# Mutating a nanobody against RsfS

The target was the ribosomal silencing factor RsfS from an Acidobacteriota bacterium.

Target sequence: MSADAALIADAVEDLKGIDLLVLNVRGLASFTDFLVICSGSSDRHVKAIVDGIKVKLRAANVTPLHTEGYEEGAWALIDFVDCLVNVFTPETRRFYQLERVWRDAPVLLGERAELLPEGQAVEESQTGPEDVSTGVSRA

Starting nanobody, numbered sequentially rather than by an antibody scheme: EVQLVESGGGLVQAGGSLRLFCAASGFTVSSYIMAWLRQAPGKRREWVALIHGRVLTLYADSVKDRFTISRDNAKNTVSLQMNSLKPEDTAIYFCARVKRTKYDLWGQGTQVTVSS

The two are predicted to dock like this:
């Protein structure tokens, strides 16, 4: 596990992040080496975890390329290039089931939630009105 | 104000490729999670791909390794590169904006038809 991923994990634990999971996605994802996933109990807690991670890594002279989703606080993303940090509210984490996409990636810290429901929540939100997409007359 | 407009759909033979484009106006794509969905005749609309941030991309298992979602912040667009197309990929494809756990803005859709 890289030094940056270890610092991120320490920051998450310091800020009482929930269900920390670190995955090695080298060779499985083209855009990063480590995927860090955790939860905050609320929008505000998500923001606090993001802030704490950034402070800790800045003290080690590491700054992110981008931070996105911070203002809403439902799924905040911190892109450290070699590490991609994802901080969710619990509802949003269950909705996307990000870790299920890389089910073959080695776990470096934490545990997968192997009993998570299949991606039904995502599909239910996706099923908007059928007539929106077709425009077909029933004449 | 805010809208999404898809383009790039059409007829293609199996094994072929298409690139879809989604142009956003009235908001900045980099401020939101953006997604592609599709609806085949007689089926429920299904999620295809999503992009959050510069590089975080997720794909439905049925399109993984064949489709690539990307974002061009300068042009305020989201794209879907579709390779190795199959007849099962035939659908109307929609670009959508995600807010928390809901799709709060949709385009009109663009038809993709893959012939045998």
């Amino acid at each position: 596990m890289s030094a940056d991923a270890a610092l991120i994990a320490d920051a998450v634990e310091d800020l009482k992040g929930i269900d920390l999971l670190v995955l090695n996605v080298r060779g499985l994802a083209s855009f990063t080496d480590f995927l860090v996933i955790c939860s905050g109990s609320s929008d505000r807690h998500v923001k606090a975890i993001v802030d704490g991670i950034k402070v800790k890594l800045r003290a080690a002279n590491v700054t992110p390329l981008h931070t996105e989703g911070y203002e809403e606080g439902a799924w905040a993303l911190i892109d450290f290039v070699d590490c991609l940090v994802n901080v969710f509210t619990p509802e949003t984490r269950r909705f996307y089931q990000l870790e299920r996409v890389w089910r073959d990636a080695p776990v470096l810290l934490g545990e997968r939630a192997e009993l998570l429901p299949e991606g039904q929540a995502v599909e239910e939100s996706q099923t908007g009105p059928e007539d929106v997409s077709t425009g077909v007359s029933r004449a | 104000e805010v809208q999404l407009v898809e383009s790039g759909g059409g007829l293609v033979q199996a094994g072929g490729s298409l690139r879809l484009f989604c142009a956003a106006s009235g908001f900045t794509v980099s401020s939101y999670i953006m997604a592609w969905l599709r609806q085949a005749p007689g089926k429920r609309r299904e999620w295809v791909a999503l992009i959050h941030g510069r590089v975080l991309t997720l794909y439905a298992d049925s399109v993984k390794d064949r489709f690539t979602i990307s974002r061009d912040n300068a042009k305020n667009t989201v794209s879907l590169q579709m390779n190795s197309l199959k007849p099962e990929d035939t659908a109307i494809y929609f670009c959508a904006r995600v807010k928390r756990t809901k799709y709060d803005l949709w385009g009109q859709g663009t038809q993709v038809t893959v012939s045998s």

All structures and changes in binding described here were predicted by computation, and none was checked by experiment.

## G53D and V55I

In CDR2 of the starting design, the first template, G53 made a backbone hydrogen bond to target E68, and V55 lay against target F31. The double mutant was disfavored by the calculation and could not be placed reliably on the target. An aspartate beside E68 may have brought charge repulsion, although the two mutations were not separated.

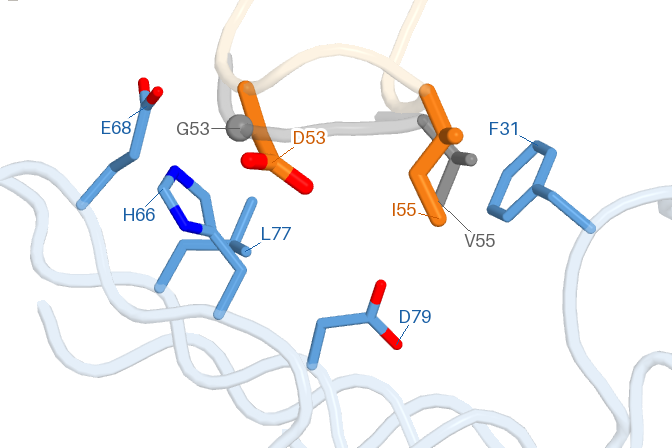
G53D and V55I near target F31, H66 and E68, with old side chains in gray, new ones in orange and target residues in blue. The close-ups each come from a single predicted structure, whose polar contacts are dashed; only those that persist from model to model count as bonds in the text.

## Y103M

Y103, in CDR3, rested on Q126 in a target loop. Methionine there was expected to help, and this mutant became the template. M103 only grazed target S125 and Q126, while binder L58 gained target Y96 and binder L56 lost target L77. These contacts did not obviously explain the gain.

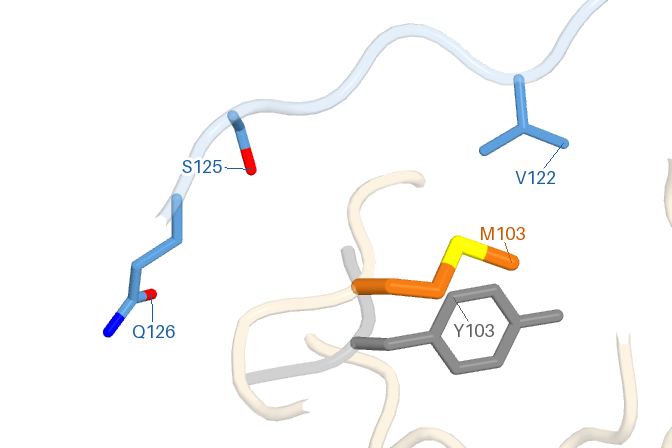
Y103M beside target V122, S125 and Q126.

## T101L and M103W

In CDR3, T101 sat against the target's helical T92 and F95, while M103 skimmed S125 and Q126. The calculation disfavored enlarging both. No dependable pose emerged, perhaps because the two bulkier side chains crowded this surface.

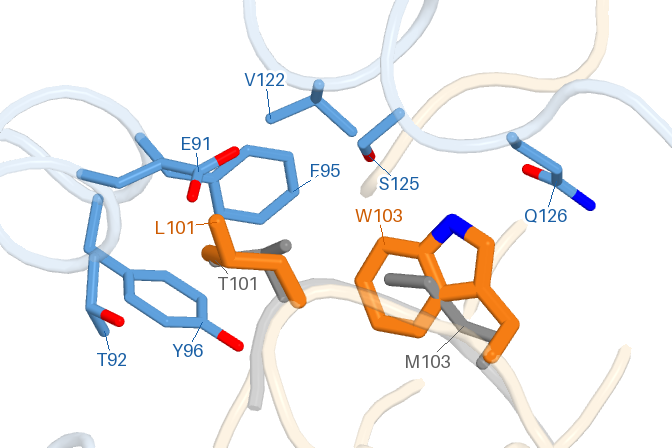
T101L and M103W near target T92, F95, S125 and Q126.

## T101D

This mutation put a negative charge on the CDR3 residue that touched target T92 and F95. It was expected to hurt, and the complex became uncertain. In this template, a carboxylate may have been a poor substitute for threonine so close to target E91.

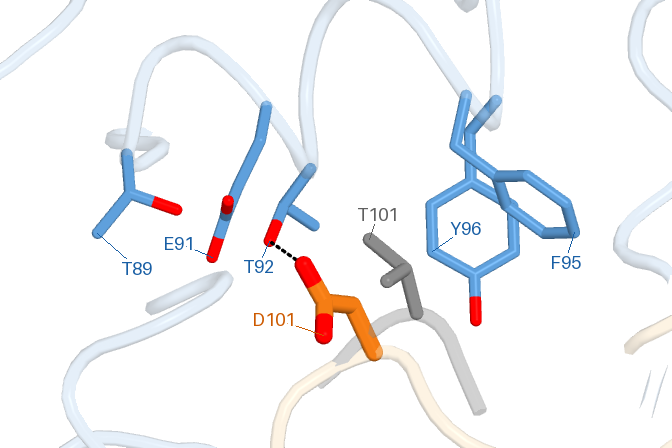
T101D with target E91, T92 and F95.

## G53I

Here a branched hydrocarbon side chain was added at G53, whose backbone bonded to target E68. The mutant was disfavored by the calculation and had no well-defined binding mode. Glycine probably allowed a close approach, or a CDR2 backbone conformation, that a larger residue could not.

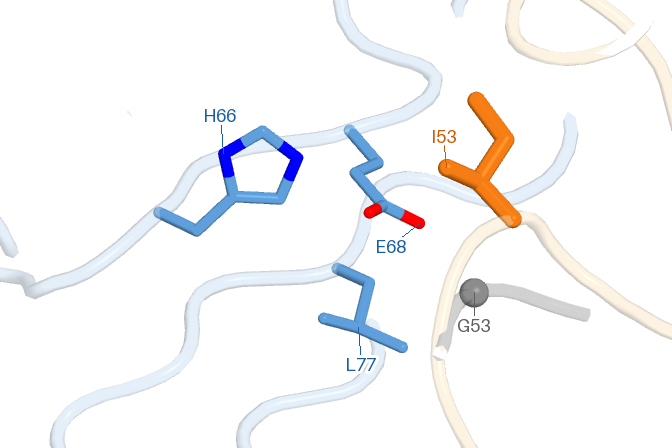
G53I facing target H66, E68 and L77.

## I33S and G53A

I33 in CDR1 leaned on target W75, and G53 still held its hydrogen bond to E68. Together, the mutations were expected to hurt, again leaving no trustworthy pose. Serine may have removed useful nonpolar cover from the tryptophan, or even a methyl group at 53 may have been too much.

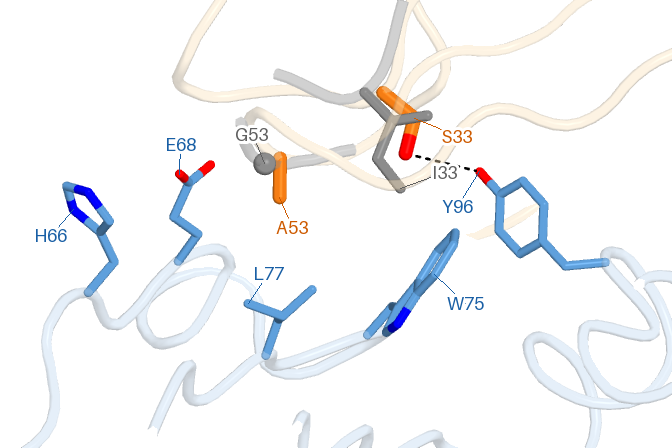
I33S and G53A near target E68, W75 and Y96.

## L58D

L58 in CDR2 was nestled against target Y96, L98 and V101. The calculation disfavored aspartate and found no convincing arrangement of the complex. The likely cost was stripping water from a charged group to set it on a largely nonpolar patch.

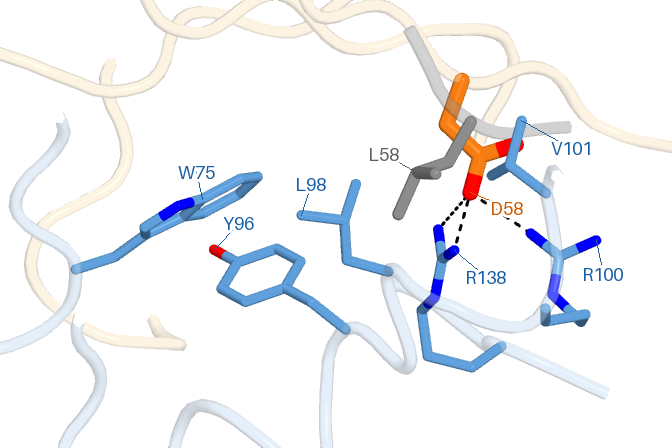
L58D against target Y96, L98 and V101.

## H52Y, V98G and T101D

H52 in CDR2 contacted target E68, W75 and L77 and hydrogen-bonded to the W75 backbone. In CDR3, V98 just reached target Y96, and T101 lay on T92 and F95. This triple mutant was strongly favored by the calculation and became the template.

The nanobody shifted on the target. Y52 kept the histidine's contacts, G98 remained marginal to Y96, and D101 lay against target E91 and F95. Binder M103 reached target F95, and framework W106 reached target V122. Framework D61 left the like charge of target E118 and formed a salt bridge with target R103, while the bond from G53 to E68 was lost.

Since T101D alone had been disfavored, its effect evidently depended on context. Glycine at 98 may have let CDR3 settle differently, but no single mutation could be credited.

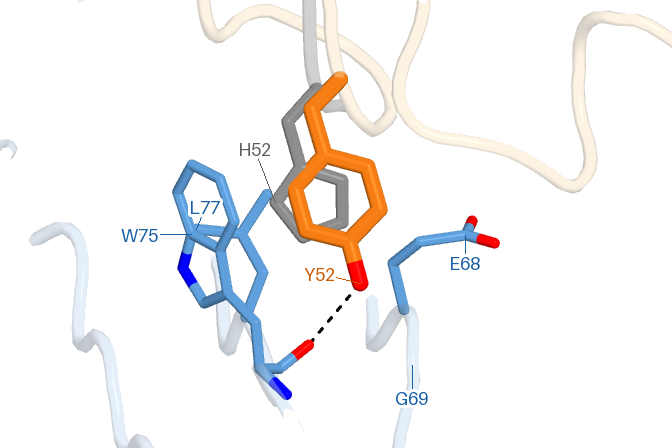
H52Y among target E68, G69, W75 and L77.

## L58A

In the shifted pose, binder L58 touched target L98, V101 and W102. Trimming it to alanine was expected to help, and the mutation was carried forward. A58 retained only V101, and binder L50 lost target W75 and Y96. Elsewhere, binder D101 picked up target T92, and W106 hydrogen-bonded to the backbone of target T127. A smaller residue may have eased the overall fit without introducing a charge, as aspartate had.

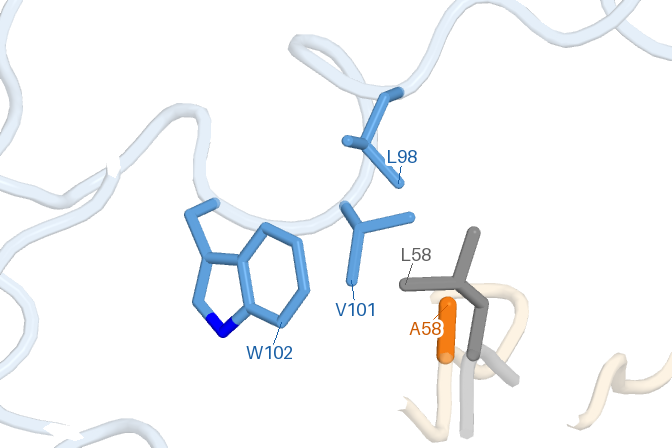
L58A beside target L98, V101 and W102.

## K99H

K99 in CDR3 lay against E72 in a target loop. With histidine, the calculation was essentially indifferent, so the template kept lysine. H99 hydrogen-bonded to E72, but binder W106 lost its hold on target T127, and the two changes may have cancelled.

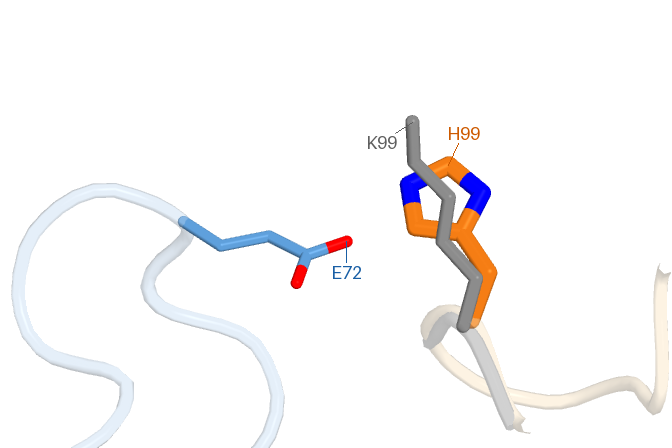
K99H next to target E72.

## R100Y

Binder R100, in CDR3, formed salt bridges with target D43 and E72, hydrogen-bonded to the E72 backbone, and lay against E72 and A74. Its own backbone bonded to target Y96. Tyrosine in its place was expected to hurt. Y100 preserved the packing and the bond to Y96 but lost both salt bridges and the bond to E72, and W106 lost its bond to target T127. This acidic site seemed to need positive charge as well as bulk.

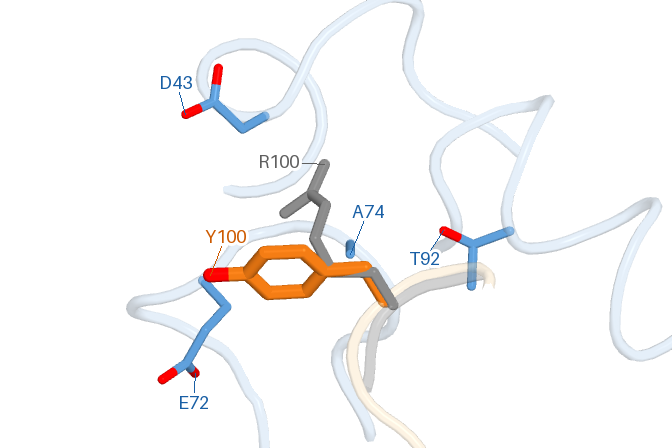
R100Y with target D43, E72 and A74.

## S31I

S31 in CDR1 made only glancing contact with target E68. Isoleucine was neither favored nor disfavored and was not retained. I31 stayed just as peripheral, probably too far out to bury its added surface, and framework L37 lost contact with target V122.

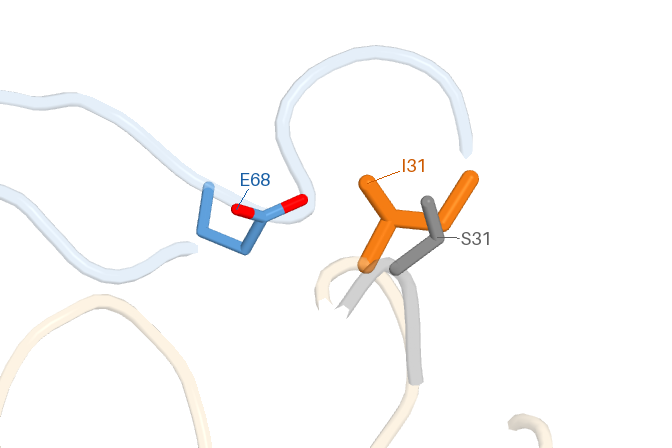
S31I near target E68.

## S30I, L56V and T57G

L56 in CDR2 filled a hydrophobic patch formed by target F31, W75, L77, L84 and L98. Its neighbor T57 brushed target F31 and W102, and S30 in CDR1 brushed E68. The calculation disfavored the combination.

V56 reached only F31, G57 had no persistent contact, and I30 stayed marginal. Binder V55 also lost F31, and new hydrogen bonds from binder Y52 and R54 to the target backbone did not make up the difference. Shortening L56 was the likeliest cause, though it was not tested alone.

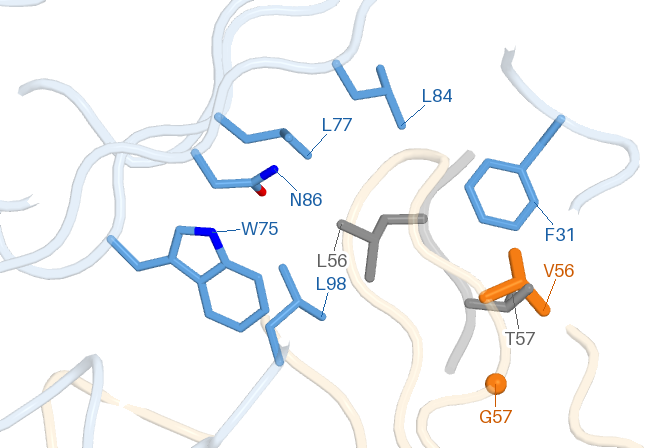
L56V and T57G over target F31, W75, L77, L84 and L98.

## Y52H and M103Y

These mutations restored two starting residues. Y52 in CDR2 had contacted target E68, W75 and L77, and M103 in CDR3 had contacted F95. The pair was favored by the calculation and entered the template.

H52 gave up E68 but kept W75, L77 and the hydrogen bond to the W75 backbone, while Y103 spanned target F95 and Y96. Framework W47 traded target F95, Y96 and V122 for V101, binder L50 regained W75, and framework R44 formed a salt bridge with target E123. Tyrosine at 103 may have suited the shifted pose because it now had aromatic partners, but the contribution of each mutation was unresolved.

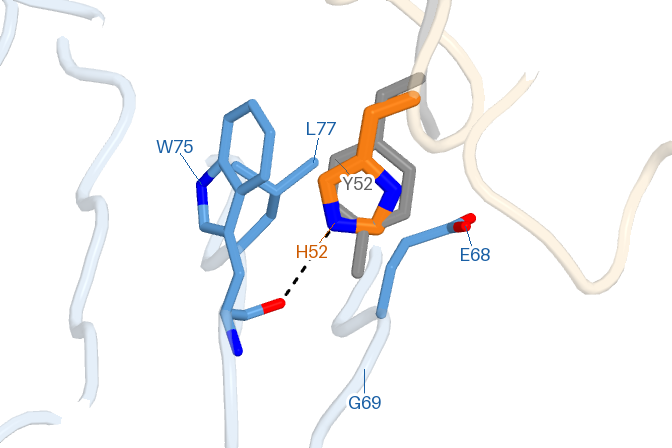
Y52H alongside target E68, W75 and L77.

## V55W, D101V and K102V

V55 in CDR2 lay on target F31 and L84. In CDR3, D101 met target E91 and F95, and K102 hardly reached F95 and Y96. This set was expected to hurt considerably.

W55 kept only F31, and neighboring R54 lost its hydrogen bond and packing with target H66. Binder V101 touched target E91, T92 and F95, while V102 remained peripheral. Tryptophan may have disturbed CDR2, or removing two charges may have unsettled CDR3; the contacts did not fully account for so large a penalty.

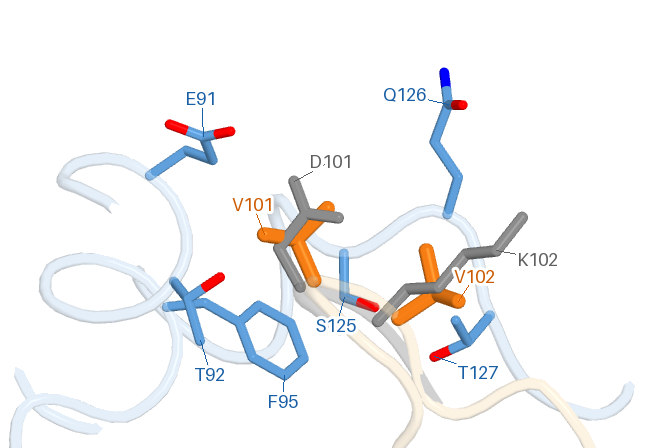
D101V and K102V near target E91, T92, F95 and S125.

## G98E

G98 in CDR3 was only just in contact with target Y96. Glutamate was strongly disfavored by the calculation, and the nanobody no longer had a reliable pose. With so little direct contact to lose, the likely explanation was that this arrangement of CDR3 needed the space or flexibility of glycine, or could not accommodate a charge.

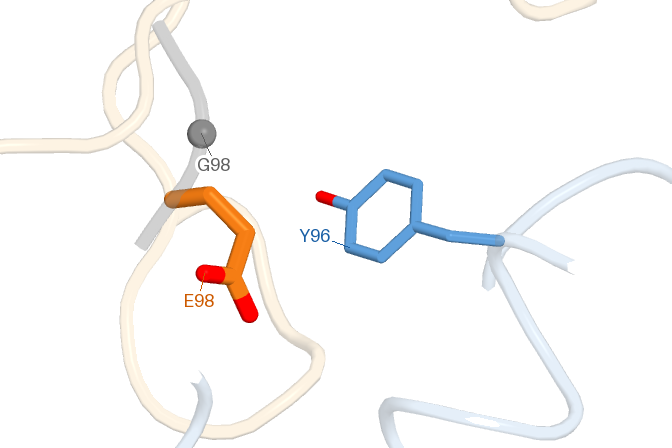
G98E near target Y96.

## L56Y

L56 in CDR2 still covered target F31, W75, L77, L84 and L98. Tyrosine was expected to make little difference, and leucine stayed. Y56 exchanged L77 for packing and a hydrogen bond with target W102. The pose shifted, breaking the salt bridge from binder R44 to E123 and the contacts of A58 with V101 and Y103 with Y96. The patch apparently accepted a larger residue, with gains and losses in balance.

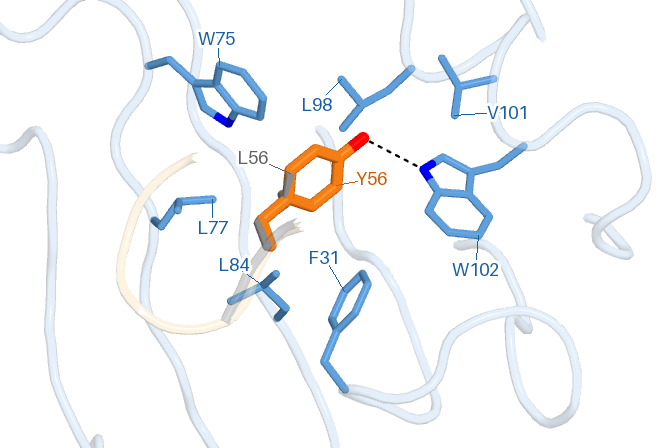
L56Y among target F31, W75, L84, L98 and W102.

## What the predictions favor against RsfS

The best design was the template left by Y52H and M103Y. It differed from the start only by L58A, V98G and T101D, had a confidently modelled interface, and was strongly favored over the starting nanobody by the calculation.

Final sequence: EVQLVESGGGLVQAGGSLRLFCAASGFTVSSYIMAWLRQAPGKRREWVALIHGRVLTAYADSVKDRFTISRDNAKNTVSLQMNSLKPEDTAIYFCARGKRDKYDLWGQGTQVTVSS

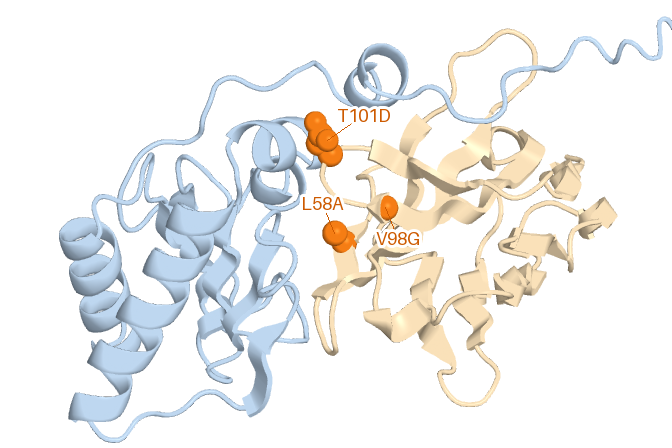
The final complex, with the target in pale blue, the binder in pale orange and side chains that differ from the start as orange spheres.

The predictions favored hydrophobic cover for the target patch around F31, W75, L77, L84 and L98. Binder position 56 was central, with leucine or tyrosine serving about equally, supported by I33, L50 and V55. Histidine or tyrosine at 52 supplied a hydrogen bond to the W75 backbone. At 58, facing target V101, small and nonpolar was preferred.

In CDR3, the calculation favored arginine at 100 for the acidic site at target D43 and E72. The best pose combined G98 and D101 with Y103 against target F95 and Y96, although aspartate at 101 was favored only alongside other mutations. The framework extended the interface through salt bridges from R44 and D61 to target E123 and R103, and through W106 against the target's Q126–P129 loop.

The predictions argued against aspartate at 58, glutamate at 98 and loss of the charge at 100. Every mutant with a side chain at 53 was also disfavored, though all were made before the pose shifted. Valine at 56 and tryptophan at 55 were suspect, but appeared only in combinations.